# A helical minibinder for a hemerythrin-like protein

The target is a hemerythrin-like protein from Rhodospirillales: MNQTNPLPEWTDDLSVNVEIIDEDHQAFFRLAALMNDVTSTPDNDQPYLIETSINILEEYIEGHFLREQKAMAKADYAYLVEHIAAHDAFADRVTRIIQDYRQTGSIEKIGTLAHLVTDWLNNHIRVVDAQYKGILTNANVDDRPLVYMAAGLDTELVS

The starting design is an 80-residue minibinder: MKKSSKKFRRLLIQLLDLLYKIAYRYQRYIAEYDPDIDDGELNLEKILKYAKKHFSPEKYERVEKYFRFIEKLEKLLEKQ

In silico complex, binder last:
């Protein structure tokens, strides 16, 4: 009643055996925990921390999905289209919760978002990402920082 | 002093660390095209100026938001 469910945490059995993707996944778990802690720490400036964390989350989602999808495309991964669809559905849900928060000011929604991210990611890794084990490897995944991926600026600037 | 105050300060530091990483990587990326931007220090003004000239309006807005967040959180941290 007064206690929320603890967020799922990273565990080593979530590894997909690709170091940079595991690092991305770990960063998401840490960011979700940070977002949850922000919601439980009332302060006149809490909205700035919430908005900051939201913008970082959006950047990380975009970069991480682009990293995986580019690697899957390069490897001619058989289930790329289904994987993209799962990523798009999740991103849409995140956007809707963020929009609801911005319209209502309900800080509870940010705690909901943190749980959504970690719950979704835990299941997605175990069920969906696991299918590319052995296909995506340290040798064939772009390991540049998420910011390079998320910016999309690499392609816009170069073109 | 107060427990919530110590926790809030730690959250500020954690968020600032993430924001600096983002800004620094934008600087490194831009330096591949304009090496003068990276003189060994993070220069938010130069990054923002480059983004205003060369990025789409949407991408410029994202970069500007990150820099406004950095400035605000730095001020909040100084008050802690």
């Amino acid at each position: 009643m007064n206690q929320t469910n603890p967020l799922p945490e990273w565990t080593d059995d979530l590894s997909v055996n690709v170091e940079i993707i595991d690092e991305d996944h770990q960063a998401f778990f840490r960011l979700a925990a940070l977002m949850n802690d922000v919601t439980s720490t009332p302060d006149n400036d809490q909205p700035y921390l919430i908005e900051t964390s939201i913008n970082i989350l959006e950047e990380y989602i975009e970069g991480h999905f682009l990293r995986e999808q580019k690697a899957m495309a390069k490897a001619d991964y058989a289930y790329l289209v289904e994987h993209i669809a799962a990523h798009d559905a999740f991103a849409d849900r995140v956007t809707r919760i963020i929009q609801d928060y911005r319209q209502t000011g309900s800080i509870e929604k940010i705690g909901t978002l943190a749980h959504l991210v970690t719950d979704w990611l835990n299941n997605h890794i175990r069920v969906v990402d696991a299918q590319y084990k052995g296909i995506l490897t340290n040798a064939n995944v772009d390991d540049r920082p998420l910011v390079y991926m998320a910016a999309g600026l690499d392609t816009e600037l170069v073109s | 002093m107060k427990k919530s105050s110590k926790k809030f300060r730690r959250l500020l530091i954690q968020l600032l660390d993430l924001l600096y990483k983002i800004a620094y990587r934008y600087q490194r990326y831009i330096a591949e095209y304009d090496p003068d931007i990276d003189d060994g220090e993070l220069n938010l003004e130069k990054i923002l100026k480059y983004a205003k000239k060369h990025f789409s309006p949407e991408k410029y807005e994202r970069v500007e938001k990150y820099f406004r967040f950095i400035e605000k959180l730095e001020k909040l941290l100084e008050k802690q």

The site is mostly helical. The binder's helices 1 and 3 lie against a nonpolar patch formed by the target's Leu34, Leu49 and Ile56. Beside it are the target's acidic Asp43 and Asp45, a second acidic pair in Glu59 and Glu62, and a stretch near the C-terminus that includes Val147 and Tyr148.

Every structure here, and every gain, loss or tie, is a computed estimate rather than a measurement. Each step makes one or more substitutions in the running best and compares the variant with it.

## The acidic patches and Leu49

The binder's Tyr66, in helix 3, lies against the target's Asn55 and Glu59, hydrogen bonding to the backbone of the first and to the second. What would Y66F do to target engagement? Probably nothing, and the starting design stays. Phe66 loses those bonds but rests on the target's Ile56, Glu59 and Val147, so nonpolar contact may make up the difference.

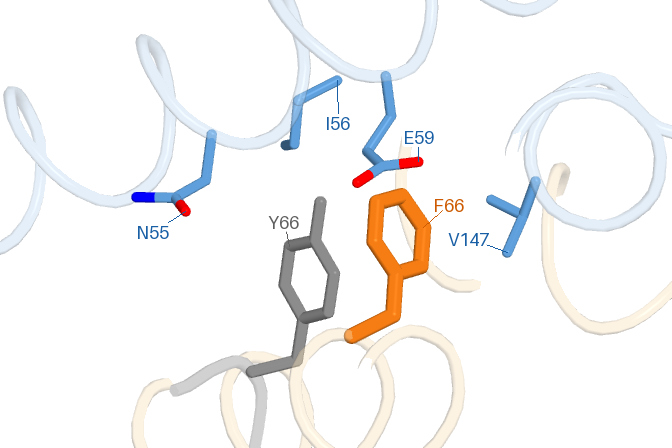
Y66F beside the target's Asn55, Ile56, Glu59 and Val147, with the old side chain gray, the new one orange and target residues blue. Only one of the repeated predictions is pictured each time, with dashes for its possible hydrogen bonds; the text goes by what most predictions agree on, which may be fewer bonds.

The binder's Arg28, in helix 1, has no lasting target contact, while Arg62, in helix 3, forms salt bridges with the target's Glu59 and Glu62. Does R28Q+R62Y make a better binder? No, the prediction is a worse one, and it is dropped. Gln28 also stays clear of the target, and Tyr62 meets the target's Ala151. Losing the positive charge facing the glutamates is the likely cost, though neither substitution is tested alone.

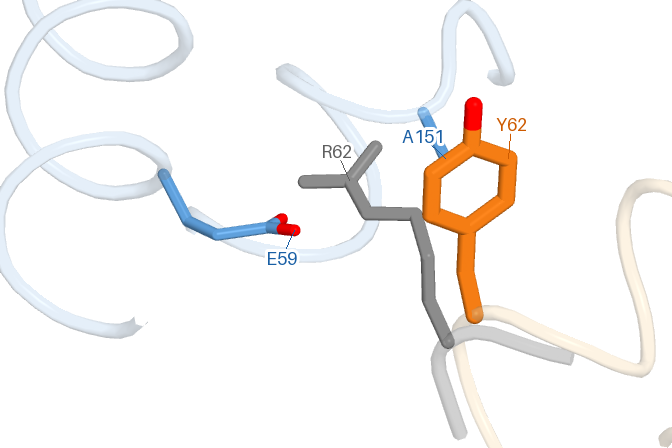
R62Y near the target's Glu59 and Ala151, with the old binder overlaid on the new pose.

Early in helix 1, the binder's Phe8 sits against the target's Thr41, Asp43 and Leu49. Does the F8A variant bind less well than the running best? Yes, it is predicted to, so Phe8 stays. Ala8 touches only Asp43, and the binder's Leu73 also loses the target's Leu49. A methyl group seems too small to fill this space.

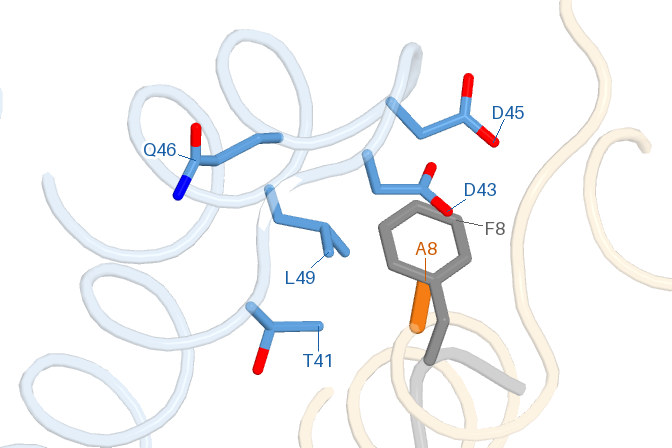
F8A among the target's Thr41, Asp43, Asp45, Gln46 and Leu49.

The binder's Leu12, in helix 1, contacts the target's Leu49. Its Lys59, in helix 3, hydrogen bonds to the backbone of the target's Ala151 and leans on Leu153 and Glu156. Would L12P+K59N make binding worse or better? Worse, by prediction, and the pair is discarded. Pro12 hardly reaches Leu49, while Asn59 keeps Leu153 and hydrogen bonds to Glu156. Proline disrupts helices and asparagine gives up a charge, so either could be responsible.

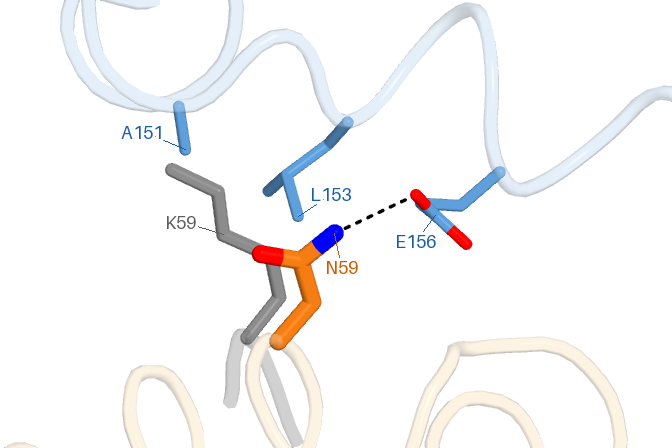
K59N near the target's Ala151, Leu153 and Glu156, with the old binder overlaid on the new pose.

The binder's Lys59 therefore still faces the target's Ala151, Leu153 and Glu156. Does K59R improve binding, or is it a liability? It improves predicted binding and becomes the running best. Arg59 forms salt bridges with the target's Glu59 and Glu62. Its long side chain and broad guanidinium group probably reach these carboxylates more readily than lysine does.

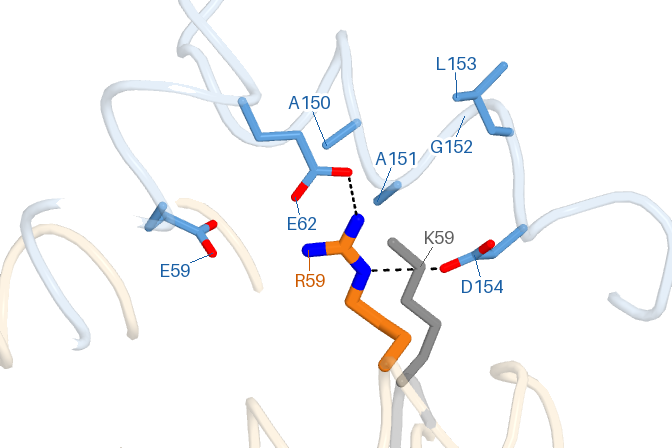
K59R with the target's Glu59, Glu62 and Ala150 through Asp154.

## Helix 1 and its neighbours

In helix 1, the binder's Lys7 touches the target's Asp37 and hydrogen bonds to Ser40, while Phe8 covers Thr41, Asp43 and Leu49. Does K7H+F8R render the binder less effective? No, it is modelled as about equally effective, and the running best is unchanged. His7 hydrogen bonds to Asp37 and Thr41, and Arg8 forms salt bridges with Asp43 and Asp45. These polar contacts may offset the missing ring.

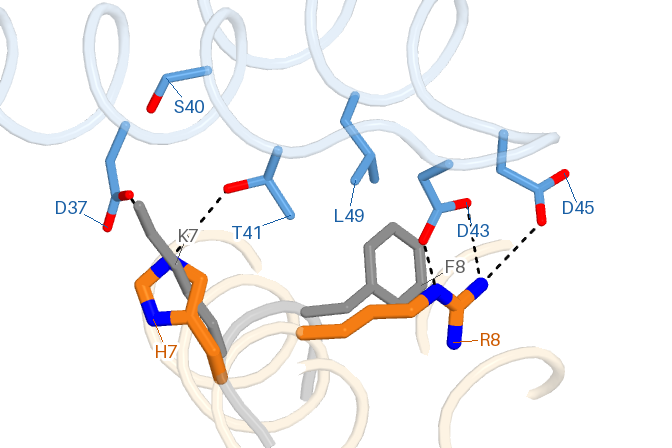
K7H+F8R beside the target's Asp37, Ser40, Thr41, Asp43, Asp45 and Leu49.

Neither the binder's Lys2, in helix 1, nor its Tyr50, in helix 2, makes consistent contact with the target. What consequence would K2H+Y50F have for engagement? Probably none, and the pair is not kept. His2 remains out of contact, and Phe50 gains a contact with the target's Leu157 that is apparently too peripheral to matter.

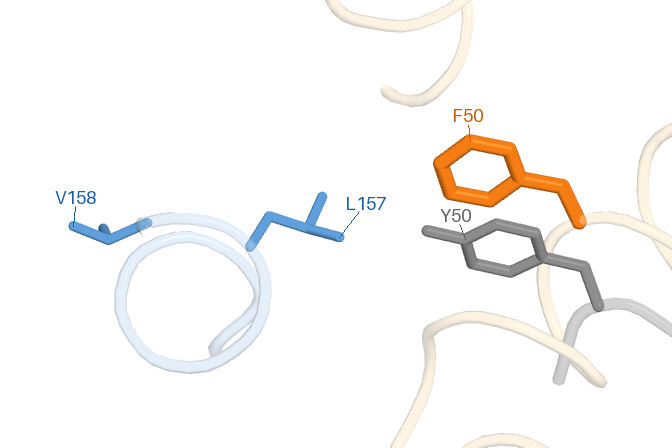
Y50F near the target's Leu157 and Val158.

The binder's Lys7 still meets the target's Asp37 and Ser40, and Leu18, midway along helix 1, touches Ile56. Does K7R+L18F make a better binder? Yes, in the prediction it does, and both substitutions carry forward. Arg7 hydrogen bonds to the target's Ser40 and Thr41, while Phe18 spreads across Arg30, Leu31, Leu34, Ile56 and Tyr60. The ring plausibly fills a largely nonpolar hollow that leucine left partly empty, though this step cannot divide the credit.

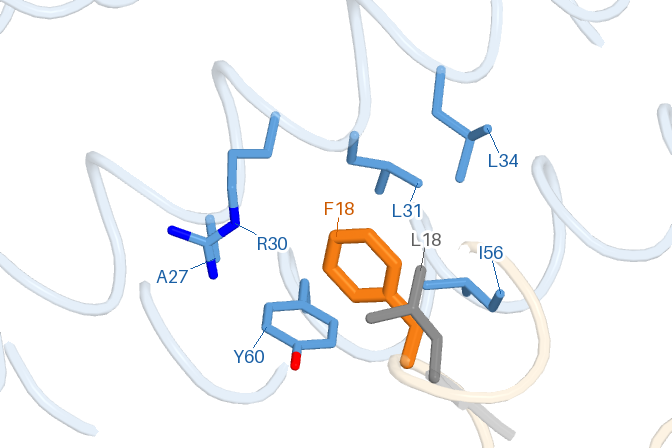
L18F among the target's Ala27, Arg30, Leu31, Leu34, Ile56 and Tyr60.

The binder's Arg7 now bonds to the target's Ser40 and Thr41, and Phe8 contacts Asp43 and Leu49. Does the R7K+F8K variant bind less well than the running best? No, it is expected to bind about as well, and is not adopted. Lys7 rests on Thr41, and Lys8 forms salt bridges with Asp43 and Asp45. Charge again seems to stand in for the ring. The tie also hints that Phe18 mattered more than Arg7 in the previous step.

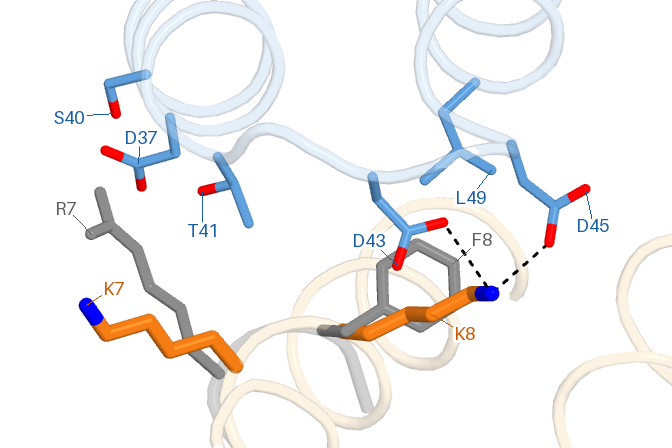
R7K+F8K beside the target's Asp37, Ser40, Thr41, Asp43, Asp45 and Leu49.

The binder's Arg7 keeps its bonds to the target's Ser40 and Thr41, and Leu15, further along helix 1, nestles against Leu34, Leu49 and Ser53. Would R7I+L15K weaken binding or strengthen it? Predicted binding is far weaker, and the pair is rejected. The variant cannot be placed reliably on the target, so its contacts are unknown. Burying a lysine charge among leucines is the likelier cause, since position 7 has tolerated other residues, but the two substitutions are not separated.

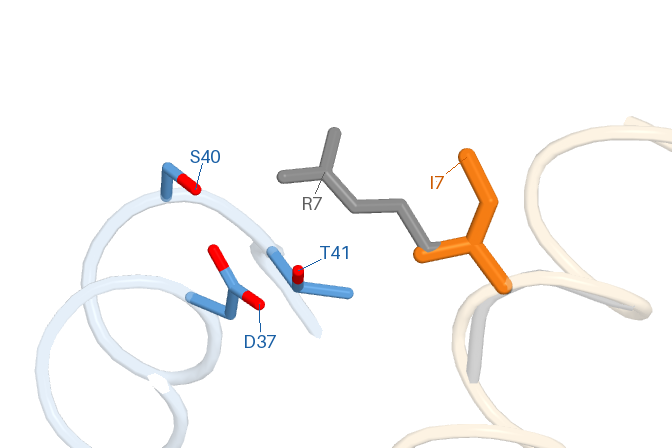
R7I near the target's Asp37, Ser40 and Thr41, with the variant overlaid on the earlier design's pose.

Late in helix 1, the binder's Glu32 only grazes the target's Arg144. Is E32D an improvement or a liability? Neither: it is computed to be neutral, and Glu32 stays. Asp32 hydrogen bonds to the target's Tyr148, but a bond at the rim may be worth little when water competes for both partners.

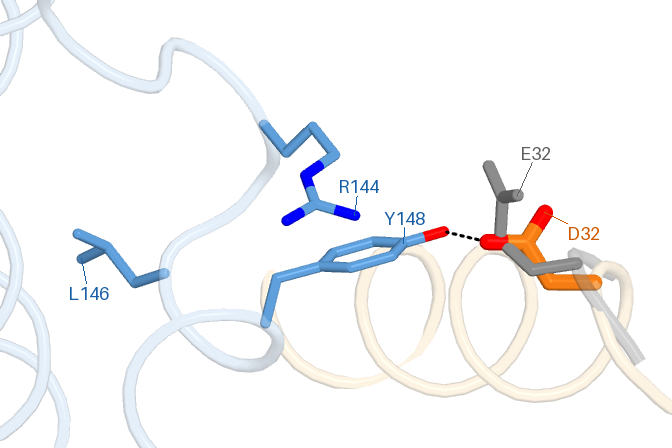
E32D near the target's Arg144, Leu146 and Tyr148.

The binder's Phe8 contacts the target's Asp43 and Leu49, and its Arg62 pairs with the target's Glu59 and Glu62. Does F8L+R62K make the binder less effective? No, it is predicted to do about equally well, and the running best stands. Leu8 touches Asp43, and Lys62 retains the salt bridge to Glu62. Moderate bulk at position 8 and a positive charge at 62 appear to suffice.

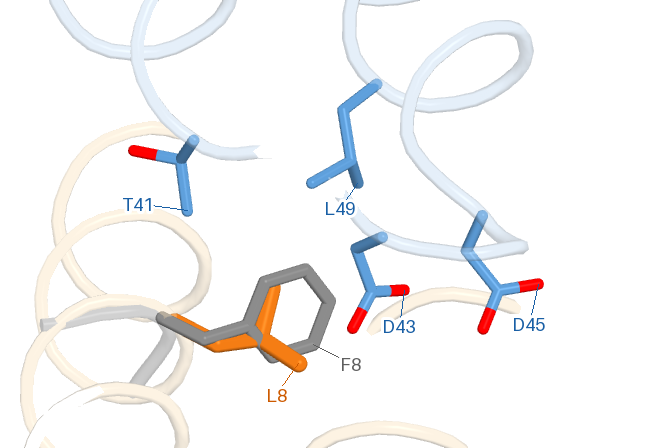
F8L beside the target's Thr41, Asp43, Asp45 and Leu49.

## Around Glu59 and the flanks of the site

In the running best, the binder's Tyr26, in helix 1, hydrogen bonds to the target's Glu59. How would Y26F affect engagement? Probably much weaker engagement, so Tyr26 stays. Phe26 lies against the target's Tyr148 and Leu153 as the whole binder shifts. The binder's Leu15, Phe18 and Leu19 lose the target's Ser53, Leu34 and Thr52, respectively. Only a hydroxyl is removed, which suggests that its bond to Glu59 holds the helix in register.

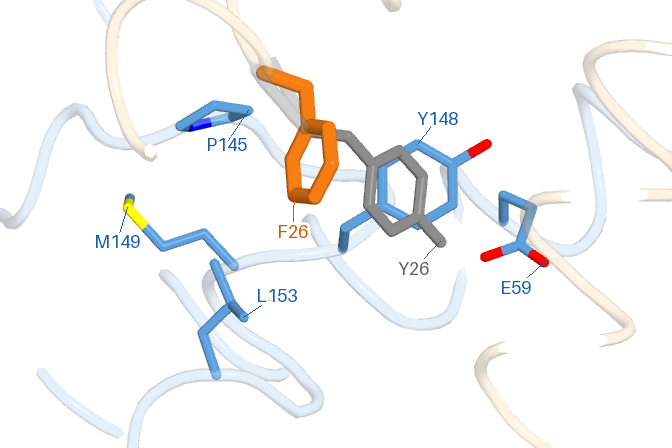
Y26F with the target's Glu59, Pro145, Tyr148, Met149 and Leu153.

One turn earlier, the binder's Ile22 contacts the target's Ile56, Glu59 and Tyr60, next to the bond from Tyr26 to Glu59. Does I22V+Y26F make a better binder? No, a far worse one is predicted, and it is dropped. Val22 keeps only Tyr60, Phe26 meets the target's Val147 and Tyr148, and the binder again slips. Y26F alone causes a large loss, so this says little about valine itself.

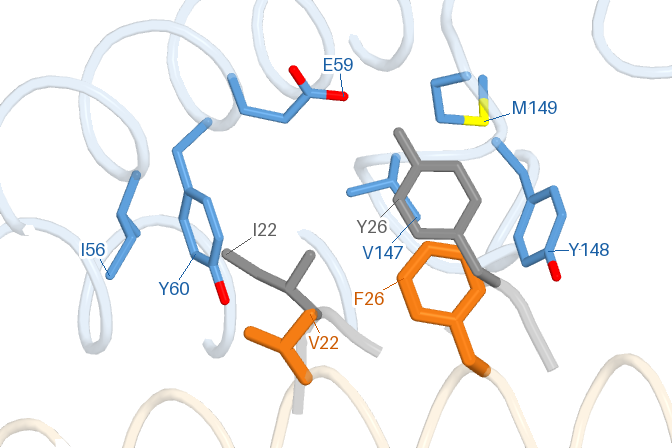
I22V+Y26F among the target's Ile56, Glu59, Tyr60, Val147, Tyr148 and Met149.

The binder's Tyr33, late in helix 1, has no persistent contact at this stage, while Phe69, in helix 3, covers the target's Tyr48, Glu51, Thr52 and Asn55. Does the Y33F+F69R variant bind less well than the running best? Yes, less well in the model, and it is set aside. Phe33 stays clear of the target. Arg69 hydrogen bonds to Thr52 and touches Asn55 but leaves Tyr48 and Glu51, and the binder moves. Losing the flat ring at 69 is the more plausible cause, though it is not isolated.

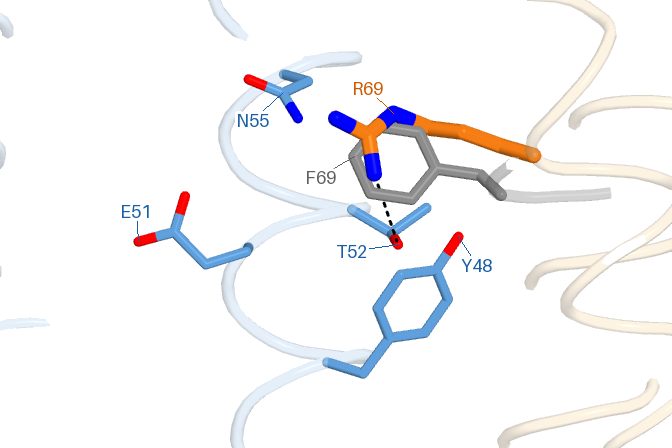
F69R beside the target's Tyr48, Glu51, Thr52 and Asn55.

Back in early helix 1, the binder's Arg7 bonds to the target's Ser40 and Thr41, and Leu12 touches Leu49. Would R7L+L12V leave binding worse or better? Neither, according to the prediction, and the pair is not carried forward. Leu7 rests on Thr41, and Val12 still reaches Leu49. The hydrogen bonds at position 7 look dispensable, and a smaller nonpolar residue seems adequate at 12.

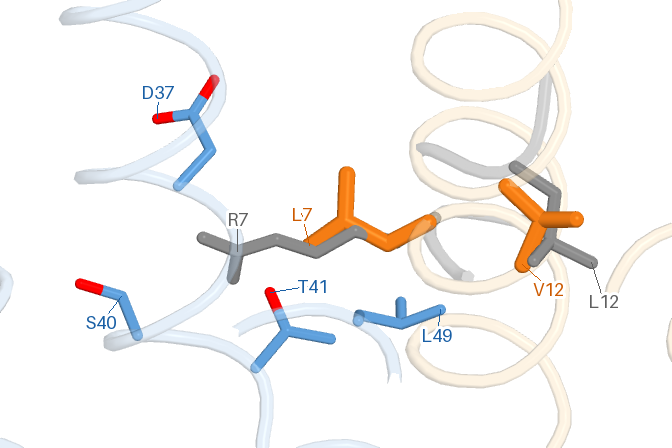
R7L+L12V near the target's Asp37, Ser40, Thr41 and Leu49.

In helix 1, the binder's Arg25 leans on the target's Pro145, and Tyr33 has no lasting partner. Does R25G+Y33H improve binding, or is it a liability? It is predicted to improve binding, and becomes the running best. Gly25 merely brushes the target's Pro145, Val147 and Tyr148, and His33 makes no regular contact. Elsewhere, the binder's Phe18 gains the target's Ala27, and the backbone of its Tyr29 hydrogen bonds to the target's Tyr148. Removing a bulky side chain may let the helix settle closer, but the new residues' own contacts do not explain the gain, and neither is tested alone.

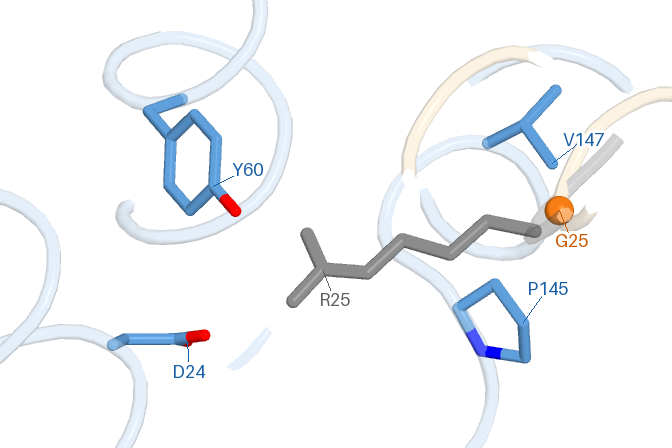
R25G near the target's Asp24, Tyr60, Pro145 and Val147.

## The whole interface

The best design overall carries K7R+L18F+R25G+Y33H+K59R. It has a confidently modelled interface and is predicted to bind far better than the start.

Its sequence is: MKKSSKRFRRLLIQLLDFLYKIAYGYQRYIAEHDPDIDDGELNLEKILKYAKKHFSPERYERVEKYFRFIEKLEKLLEKQ

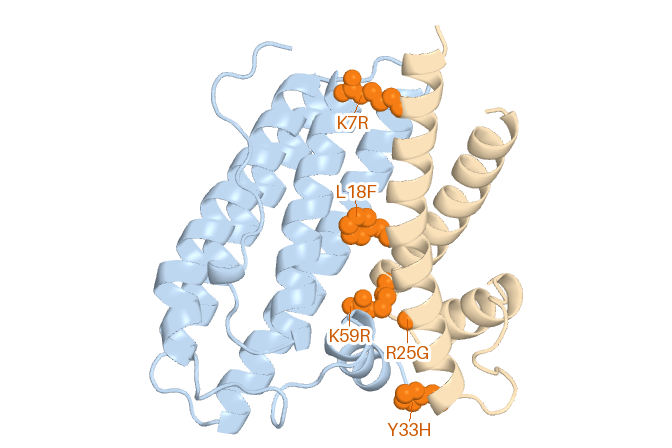
The final complex, with the target pale blue, the binder pale orange and the side chains that differ from the start as orange spheres.

The predictions favor a nonpolar face on helix 1. The binder's Leu11, Leu15, Leu19 and Ile22 line the target from Val38 and Leu49 to Ile56 and Tyr60, with a large ring at position 18 reaching Leu31 and Leu34. On helix 3, Phe69 covers the target's Tyr48, Thr52 and Asn55.

They also favor hydrogen bond donors and positive charge facing the target's acidic residues. The binder's Tyr26 needs its hydroxyl for the target's Glu59, whereas Tyr66 can spare its own. Arginine is preferred at binder position 59, where it finally pairs with the target's Glu62 and Asp154, and either arginine or lysine serves at 62. Position 7 is permissive, position 8 accepts a sizeable nonpolar or basic side chain, and glycine at 25 is favored in company with His33.

The clearest substitutions to avoid are Y26F and F8A. Lysine at 15, proline at 12, asparagine at 59, tyrosine at 62 and arginine at 69 are also suspect, although each is predicted to weaken binding only as part of a pair.